The target is Protein PRY1-like, from Hydra vulgaris. The site spans several loops and parts of neighboring helices and strands.

Target sequence: MENVLLAHNNKRRMHQDTPDLVWDSKLAAEAKDWAIQIAKAGGLKHSSSSNYGENLYYQWSSAKIDEKNALEKAVESWYSEIKDYNLHTHKSSGTTGHFTQVVWKSSVKLGVGVTSVTQNGGYAVYVVGRYFPPGNYVGEYEKNVKPLK

The binder is an antibody Fv, which starts as: VH: DVQLQESGPSLVKPSQTLSLTCSVTGDSITSAVWSWIRKFPGNRLEYMGYVFPNGGTWYNPSLKSRISITRDTSKNQYYLDLNSVTTEDTATYYCANYPFTYWGQGTLVTVSA VL: DIVLTQSPATLSVTPGNSVSLSCRASQSVDSNLHWYQQKSHESPRLLIKAASQRYSGIPSRFSGSGSGTDFTLSINSVETEDFGMYFCQQDQGFTTTFGGGTKLEIK

Binder residues carry HC (heavy chain) or LC (light chain); unprefixed residues are the target's. Numbering runs sequentially along each chain, without an antibody scheme. The site combines a hydrophobic patch (F132, P133, P134) with charged residues (D24, K109, E140, K143).

All structures and binding effects here are computed, and none has been tested experimentally. Each trial mutates the incumbent, the best design so far.

## Trial 1

HC Y98 rests against F132 and P133, while LC Q92 hydrogen-bonds to S25 and touches K26. Does HC Y98H with LC Q92N tend to improve or spoil binding?

Prediction: It tends to spoil it badly. No reliable pose emerges, so contacts cannot explain the loss.

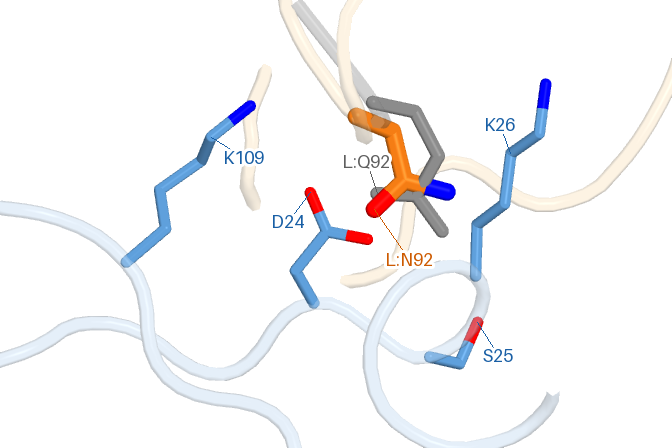
LC Q92N overlaid on the incumbent's pose near S25 and K26, with the old side chain gray, the new orange and target residues blue. Only one of the repeated predictions is pictured each time, with dashes for its possible hydrogen bonds; some don't hold up in repeat predictions, and the text doesn't count them.

## Trial 2

HC S31 hydrogen-bonds to E140 and K143, and HC N54 touches Y137. What happens to binding with HC S31R and HC N54D?

Prediction: It likely goes down. HC D54 still touches Y137, but HC Y50 leaves F132. HC R31 forms a salt bridge with E140 yet sits near K143, where repulsion may offset the gain.

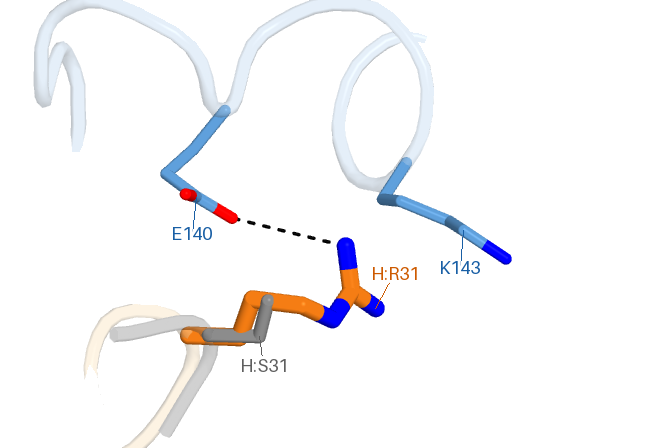
HC S31R beside E140 and K143.

## Trial 3

HC S31 bonds to E140 and K143, HC Y50 lies against F132, and the LC D91 backbone hydrogen-bonds to K109. What do HC S31N, HC Y50W and LC D91E do to the strength of the complex?

Prediction: They weaken it greatly. LC E91 retains the backbone bond, but HC N31 touches its partners without hydrogen bonding and HC W50 makes no lasting contact. Either loss could contribute.

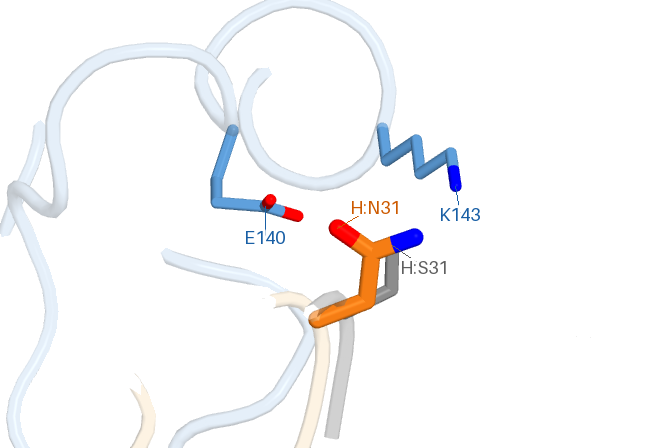
HC S31N beside E140 and K143.

## Trial 4

LC D30 hydrogen-bonds to S25, LC D91 bonds to K109, and LC F94 nestles against N51, Y52 and F132. Do LC D30Y, LC D91W and LC F94N improve or spoil binding?

Prediction: They tend to spoil it severely. The binder cannot be placed with confidence, leaving the cause open.

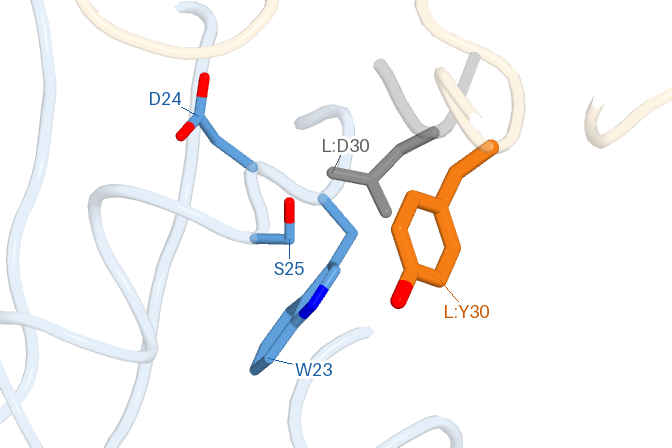
LC D30Y near W23, D24 and S25.

## Trial 5

HC V33 touches P133, LC D91 bonds to K109, and LC Q92 meets S25 and K26. What happens to binding with HC V33A, LC D91G and LC Q92L?

Prediction: It likely drops. The P133 contact and K109 backbone bond survive. LC L92 lies against D24 and K26 without bonding to S25, and HC S31 loses its K143 bond. Glycine may also loosen the light-chain loop.

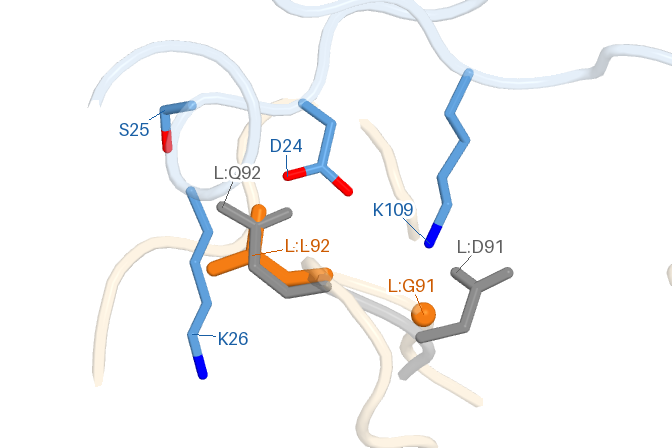
LC Q92L and LC D91G near D24, S25, K26 and K109.

## Trial 6

HC F52 contacts F132 and P134, while HC W58 only grazes N51. What do HC F52L and HC W58I do to the strength of the complex?

Prediction: They strengthen it, and both join the incumbent. HC L52 keeps F132 but releases P134, and HC I58 settles against N51 and F132. Smaller aliphatic side chains may fit here better than two rings.

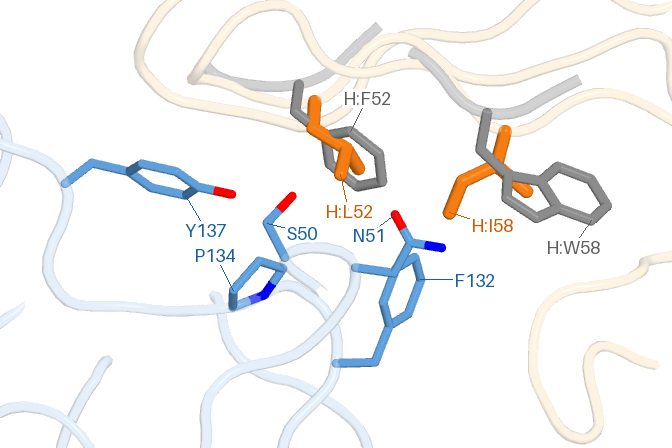
HC F52L and HC W58I near N51, F132 and P134.

## Trial 7

HC D27 forms a salt bridge with K143, HC S31 bonds to E140 and K143, and LC F94 now touches L27, N51, Y52 and F132. Do HC D27S, HC S31D and LC F94I improve or spoil binding?

Prediction: They tend to spoil it. HC D31 takes over the K143 bridge but approaches the like-charged E140. LC I94 loses L27 and Y52. Repulsion and thinner packing are plausible costs.

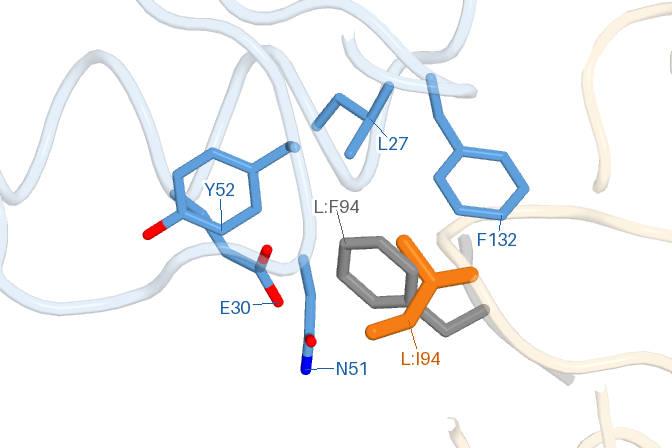
LC F94I near L27, N51, Y52 and F132.

## Trial 8

HC D27 pairs with K143, LC N32 hydrogen-bonds to the W23 backbone, and the LC G93 backbone bonds to D24 and K109. What happens to binding with HC D27Y, LC N32Y and LC G93R?

Prediction: It likely falls sharply. The larger side chains may crowd the interface, though there is no trustworthy pose to show it.

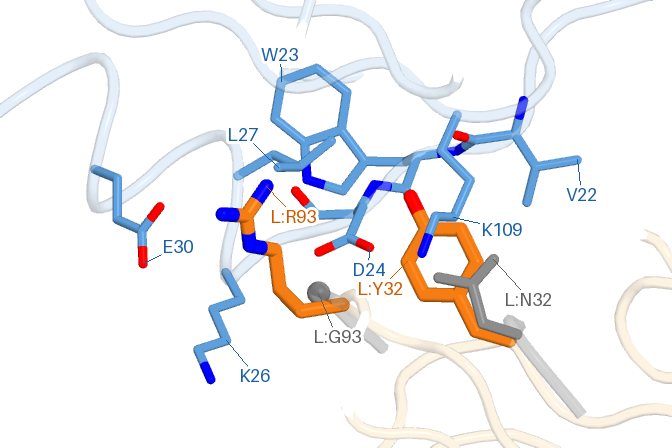
LC N32Y and LC G93R overlaid on the incumbent's pose near W23, D24 and K109.

## Trial 9

HC G56 has no stable partner, LC Q92 meets S25 and K26, and LC F94 touches L27, N51, Y52 and F132. What do HC G56N, LC Q92L and LC F94M do to the complex?

Prediction: They strengthen it, and all are carried forward. HC N56 hydrogen-bonds to S50 and N51, LC L92 rests on D24 and K26, and LC M94 keeps the old contacts except L27. HC L52 shifts from F132 to N51. The new hydrogen bonds may explain the gain, although no mutation is tested alone.

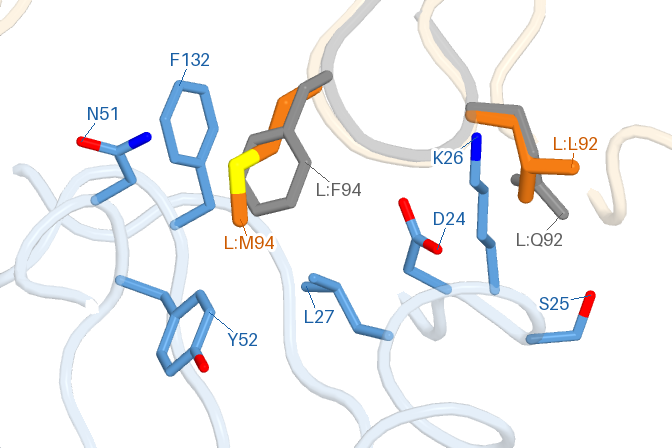
LC F94M and LC Q92L near D24, K26, N51, Y52 and F132.

## Trial 10

HC L52 touches N51, HC Y98 covers F132 and P133, and LC D91 bonds to K109. Do HC L52G, HC Y98H and LC D91E improve or spoil binding?

Prediction: They tend to spoil it badly. LC E91 keeps the backbone bond, but HC G52 falls out of contact and HC H98 loses P133. HC S31, HC I58 and LC L92 also shed contacts, suggesting a general loosening.

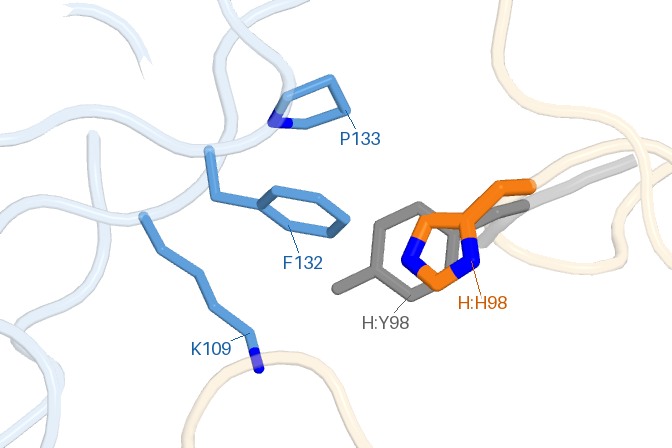
HC Y98H near K109, F132 and P133.

## Trial 11

HC N56 bonds to S50 and N51, LC N32 bonds to W23, and LC L92 touches D24 and K26. What happens to binding with HC N56L, LC N32H and LC L92E?

Prediction: It likely drops steeply. The pose is uncertain, so reasons are conjecture: leucine's side chain cannot hydrogen-bond, and glutamate might repel D24.

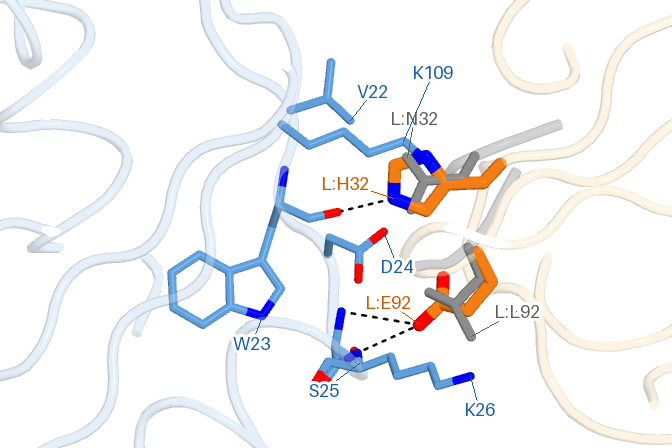
LC L92E and LC N32H near W23, D24 and K26.

## Trial 12

LC N32 bonds to W23, LC A50 touches V22, and LC A51 has no regular target partner. What do LC N32L, LC A50N and LC A51V do to the complex?

Prediction: They strengthen it, giving a new incumbent. LC L32 trades the hydrogen bond for packing against V22, D24 and K109. LC N50 still touches V22, and LC V51 stays out of contact. Elsewhere, LC D91 gains a salt bridge with K109 and HC Y98 reaches V108, while HC N56 loses its N51 bond. A closer fit around K109 may outweigh the lost bonds.

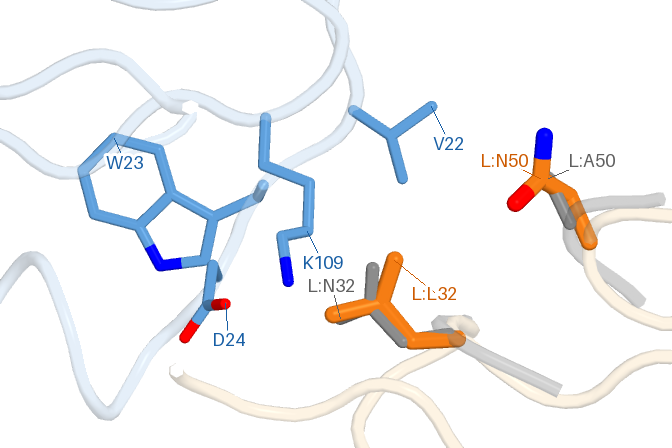
LC N32L and LC A50N near V22, W23, D24 and K109.

## Trial 13

HC Y50 lies against F132, and HC N56 bonds to S50. Do HC Y50F and HC N56H improve or spoil binding?

Prediction: They seem to do neither, so the incumbent stays. HC F50 keeps the F132 contact, and HC H56 hydrogen-bonds to S50 and N51. Each replacement appears to preserve the chemistry that matters.

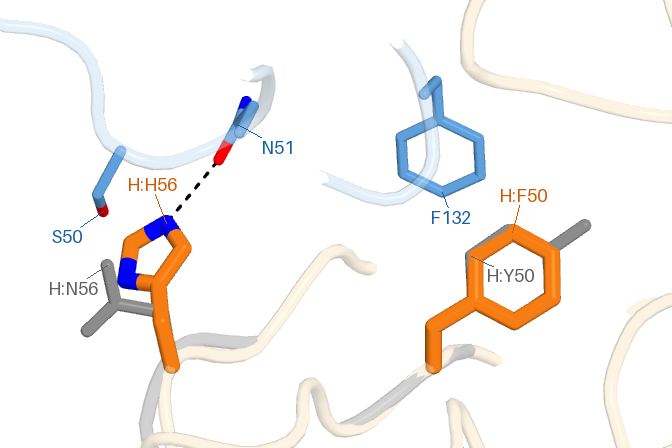
HC N56H and HC Y50F near S50, N51 and F132.

## Trial 14

HC S31 bonds to E140 and K143, HC L52 now touches N51 and P134, and HC N54 meets Y137. What happens to binding with HC S31P, HC L52R and HC N54M?

Prediction: It likely goes far down. Proline lacks serine's hydroxyl, which may matter, but no dependable pose is available to check.

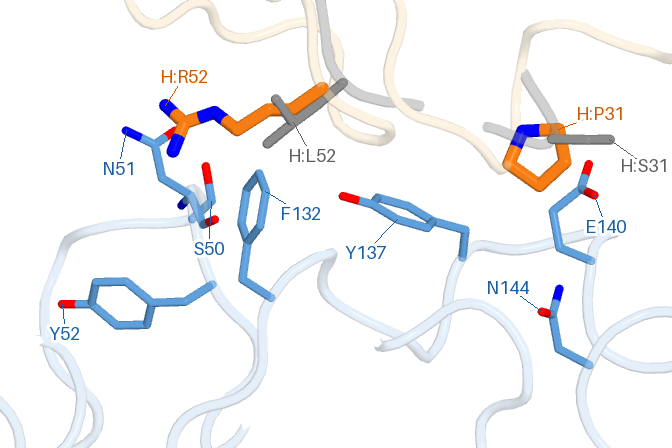
HC L52R and HC S31P overlaid on the incumbent's pose near N51, F132, Y137 and E140.

## Trial 15

HC P53 touches Y137, HC Y98 spans V108, F132 and P133, and LC L92 meets D24 and K26. What do HC P53L, HC Y98F and LC L92A do to the complex?

Prediction: They weaken it greatly. With the binder's placement unresolved, the blame cannot be divided among the lost proline, hydroxyl and leucine bulk.

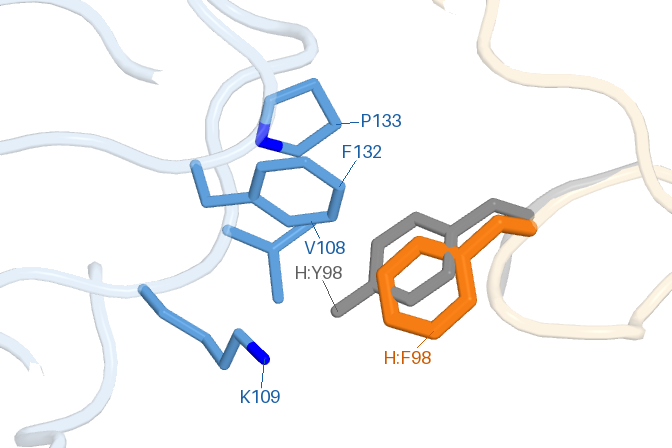
HC Y98F overlaid on the incumbent's pose near V108, F132 and P133.

## Trial 16

LC D30 bonds to S25 while sitting near the like-charged D24, and LC D91 forms a salt bridge with K109. Do LC D30N and LC D91Q improve or spoil binding?

Prediction: They tend to spoil it severely, and no convincing pose results. Losing the K109 bridge may cost more than easing repulsion from D24 returns.

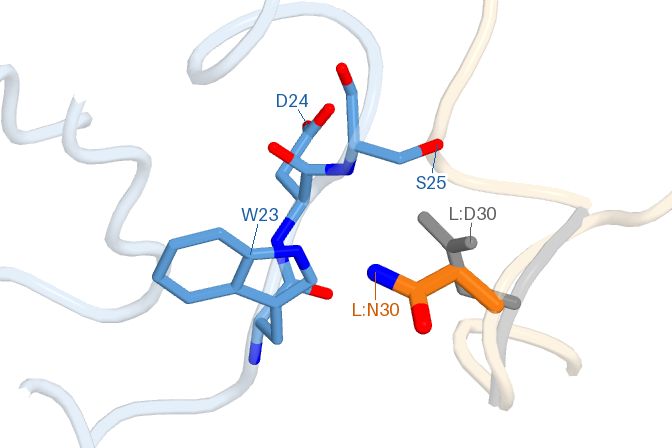
LC D30N overlaid on the incumbent's pose near W23, D24 and S25.

## Trial 17

HC I58 rests on N51 and F132, and the LC G93 backbone bonds to D24 and K109. What happens to binding with HC I58K and LC G93L?

Prediction: It likely falls sharply. HC K58 disengages. LC L93 reaches K26, L27 and Y52 but loses the K109 bond, and LC M94 leaves N51 and Y52. The added leucine may displace its neighbor.

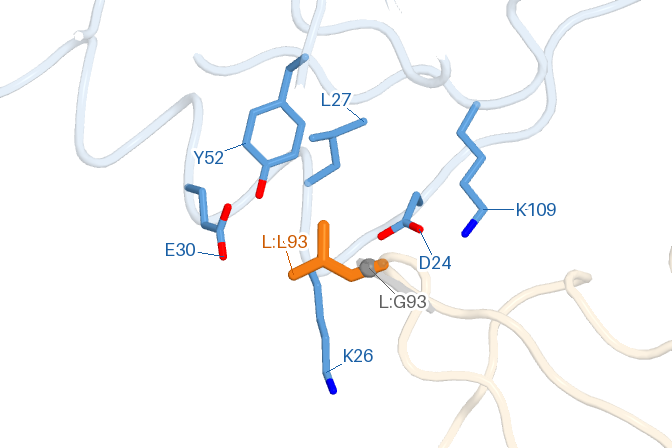
LC G93L near D24, K26, L27, Y52 and K109.

## The resulting design

The best design comes from trial 12 and is predicted to bind far better than the start. It carries HC F52L, HC G56N, HC W58I, LC N32L, LC A50N, LC A51V, LC Q92L and LC F94M.

Final sequence: VH: DVQLQESGPSLVKPSQTLSLTCSVTGDSITSAVWSWIRKFPGNRLEYMGYVLPNGNTIYNPSLKSRISITRDTSKNQYYLDLNSVTTEDTATYYCANYPFTYWGQGTLVTVSA VL: DIVLTQSPATLSVTPGNSVSLSCRASQSVDSLLHWYQQKSHESPRLLIKNVSQRYSGIPSRFSGSGSGTDFTLSINSVETEDFGMYFCQQDLGMTTTFGGGTKLEIK

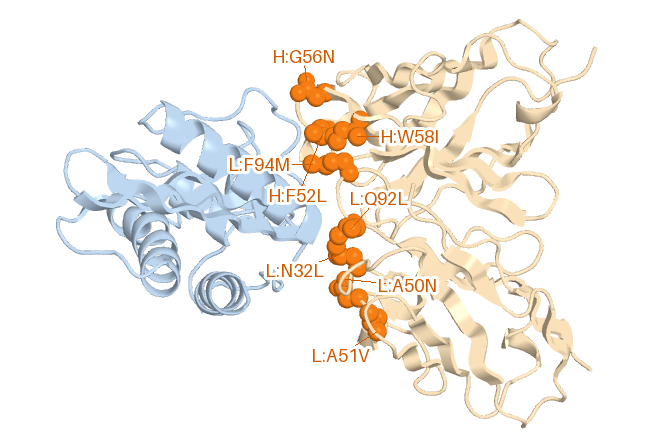
The final complex, with the target pale blue, the binder pale orange and the mutated side chains as orange spheres.

## What this target wants

Because mutations come in groups, preferences at single positions are inferences. Around F132 and its neighbors, the predictions favor tyrosine at HC 98, tyrosine or phenylalanine at HC 50, and medium-sized nonpolar side chains such as HC L52, HC I58 and LC M94. HC P53 and HC N54 cover Y137.

Near D24 and K109, they favor leucines at LC 32 and LC 92, aspartate at LC 91 for the salt bridge, and glycine at LC 93 for close backbone bonding. Polar anchors complete the interface: LC D30 for S25, asparagine or histidine at HC 56 for S50, HC D27 for K143, and the small, neutral HC S31 between E140 and K143.

The predictions argue against placing a charge at HC 31, HC 52 or HC 58, adding bulk at LC 93, replacing HC Y98, or neutralizing LC D30 and LC D91 together.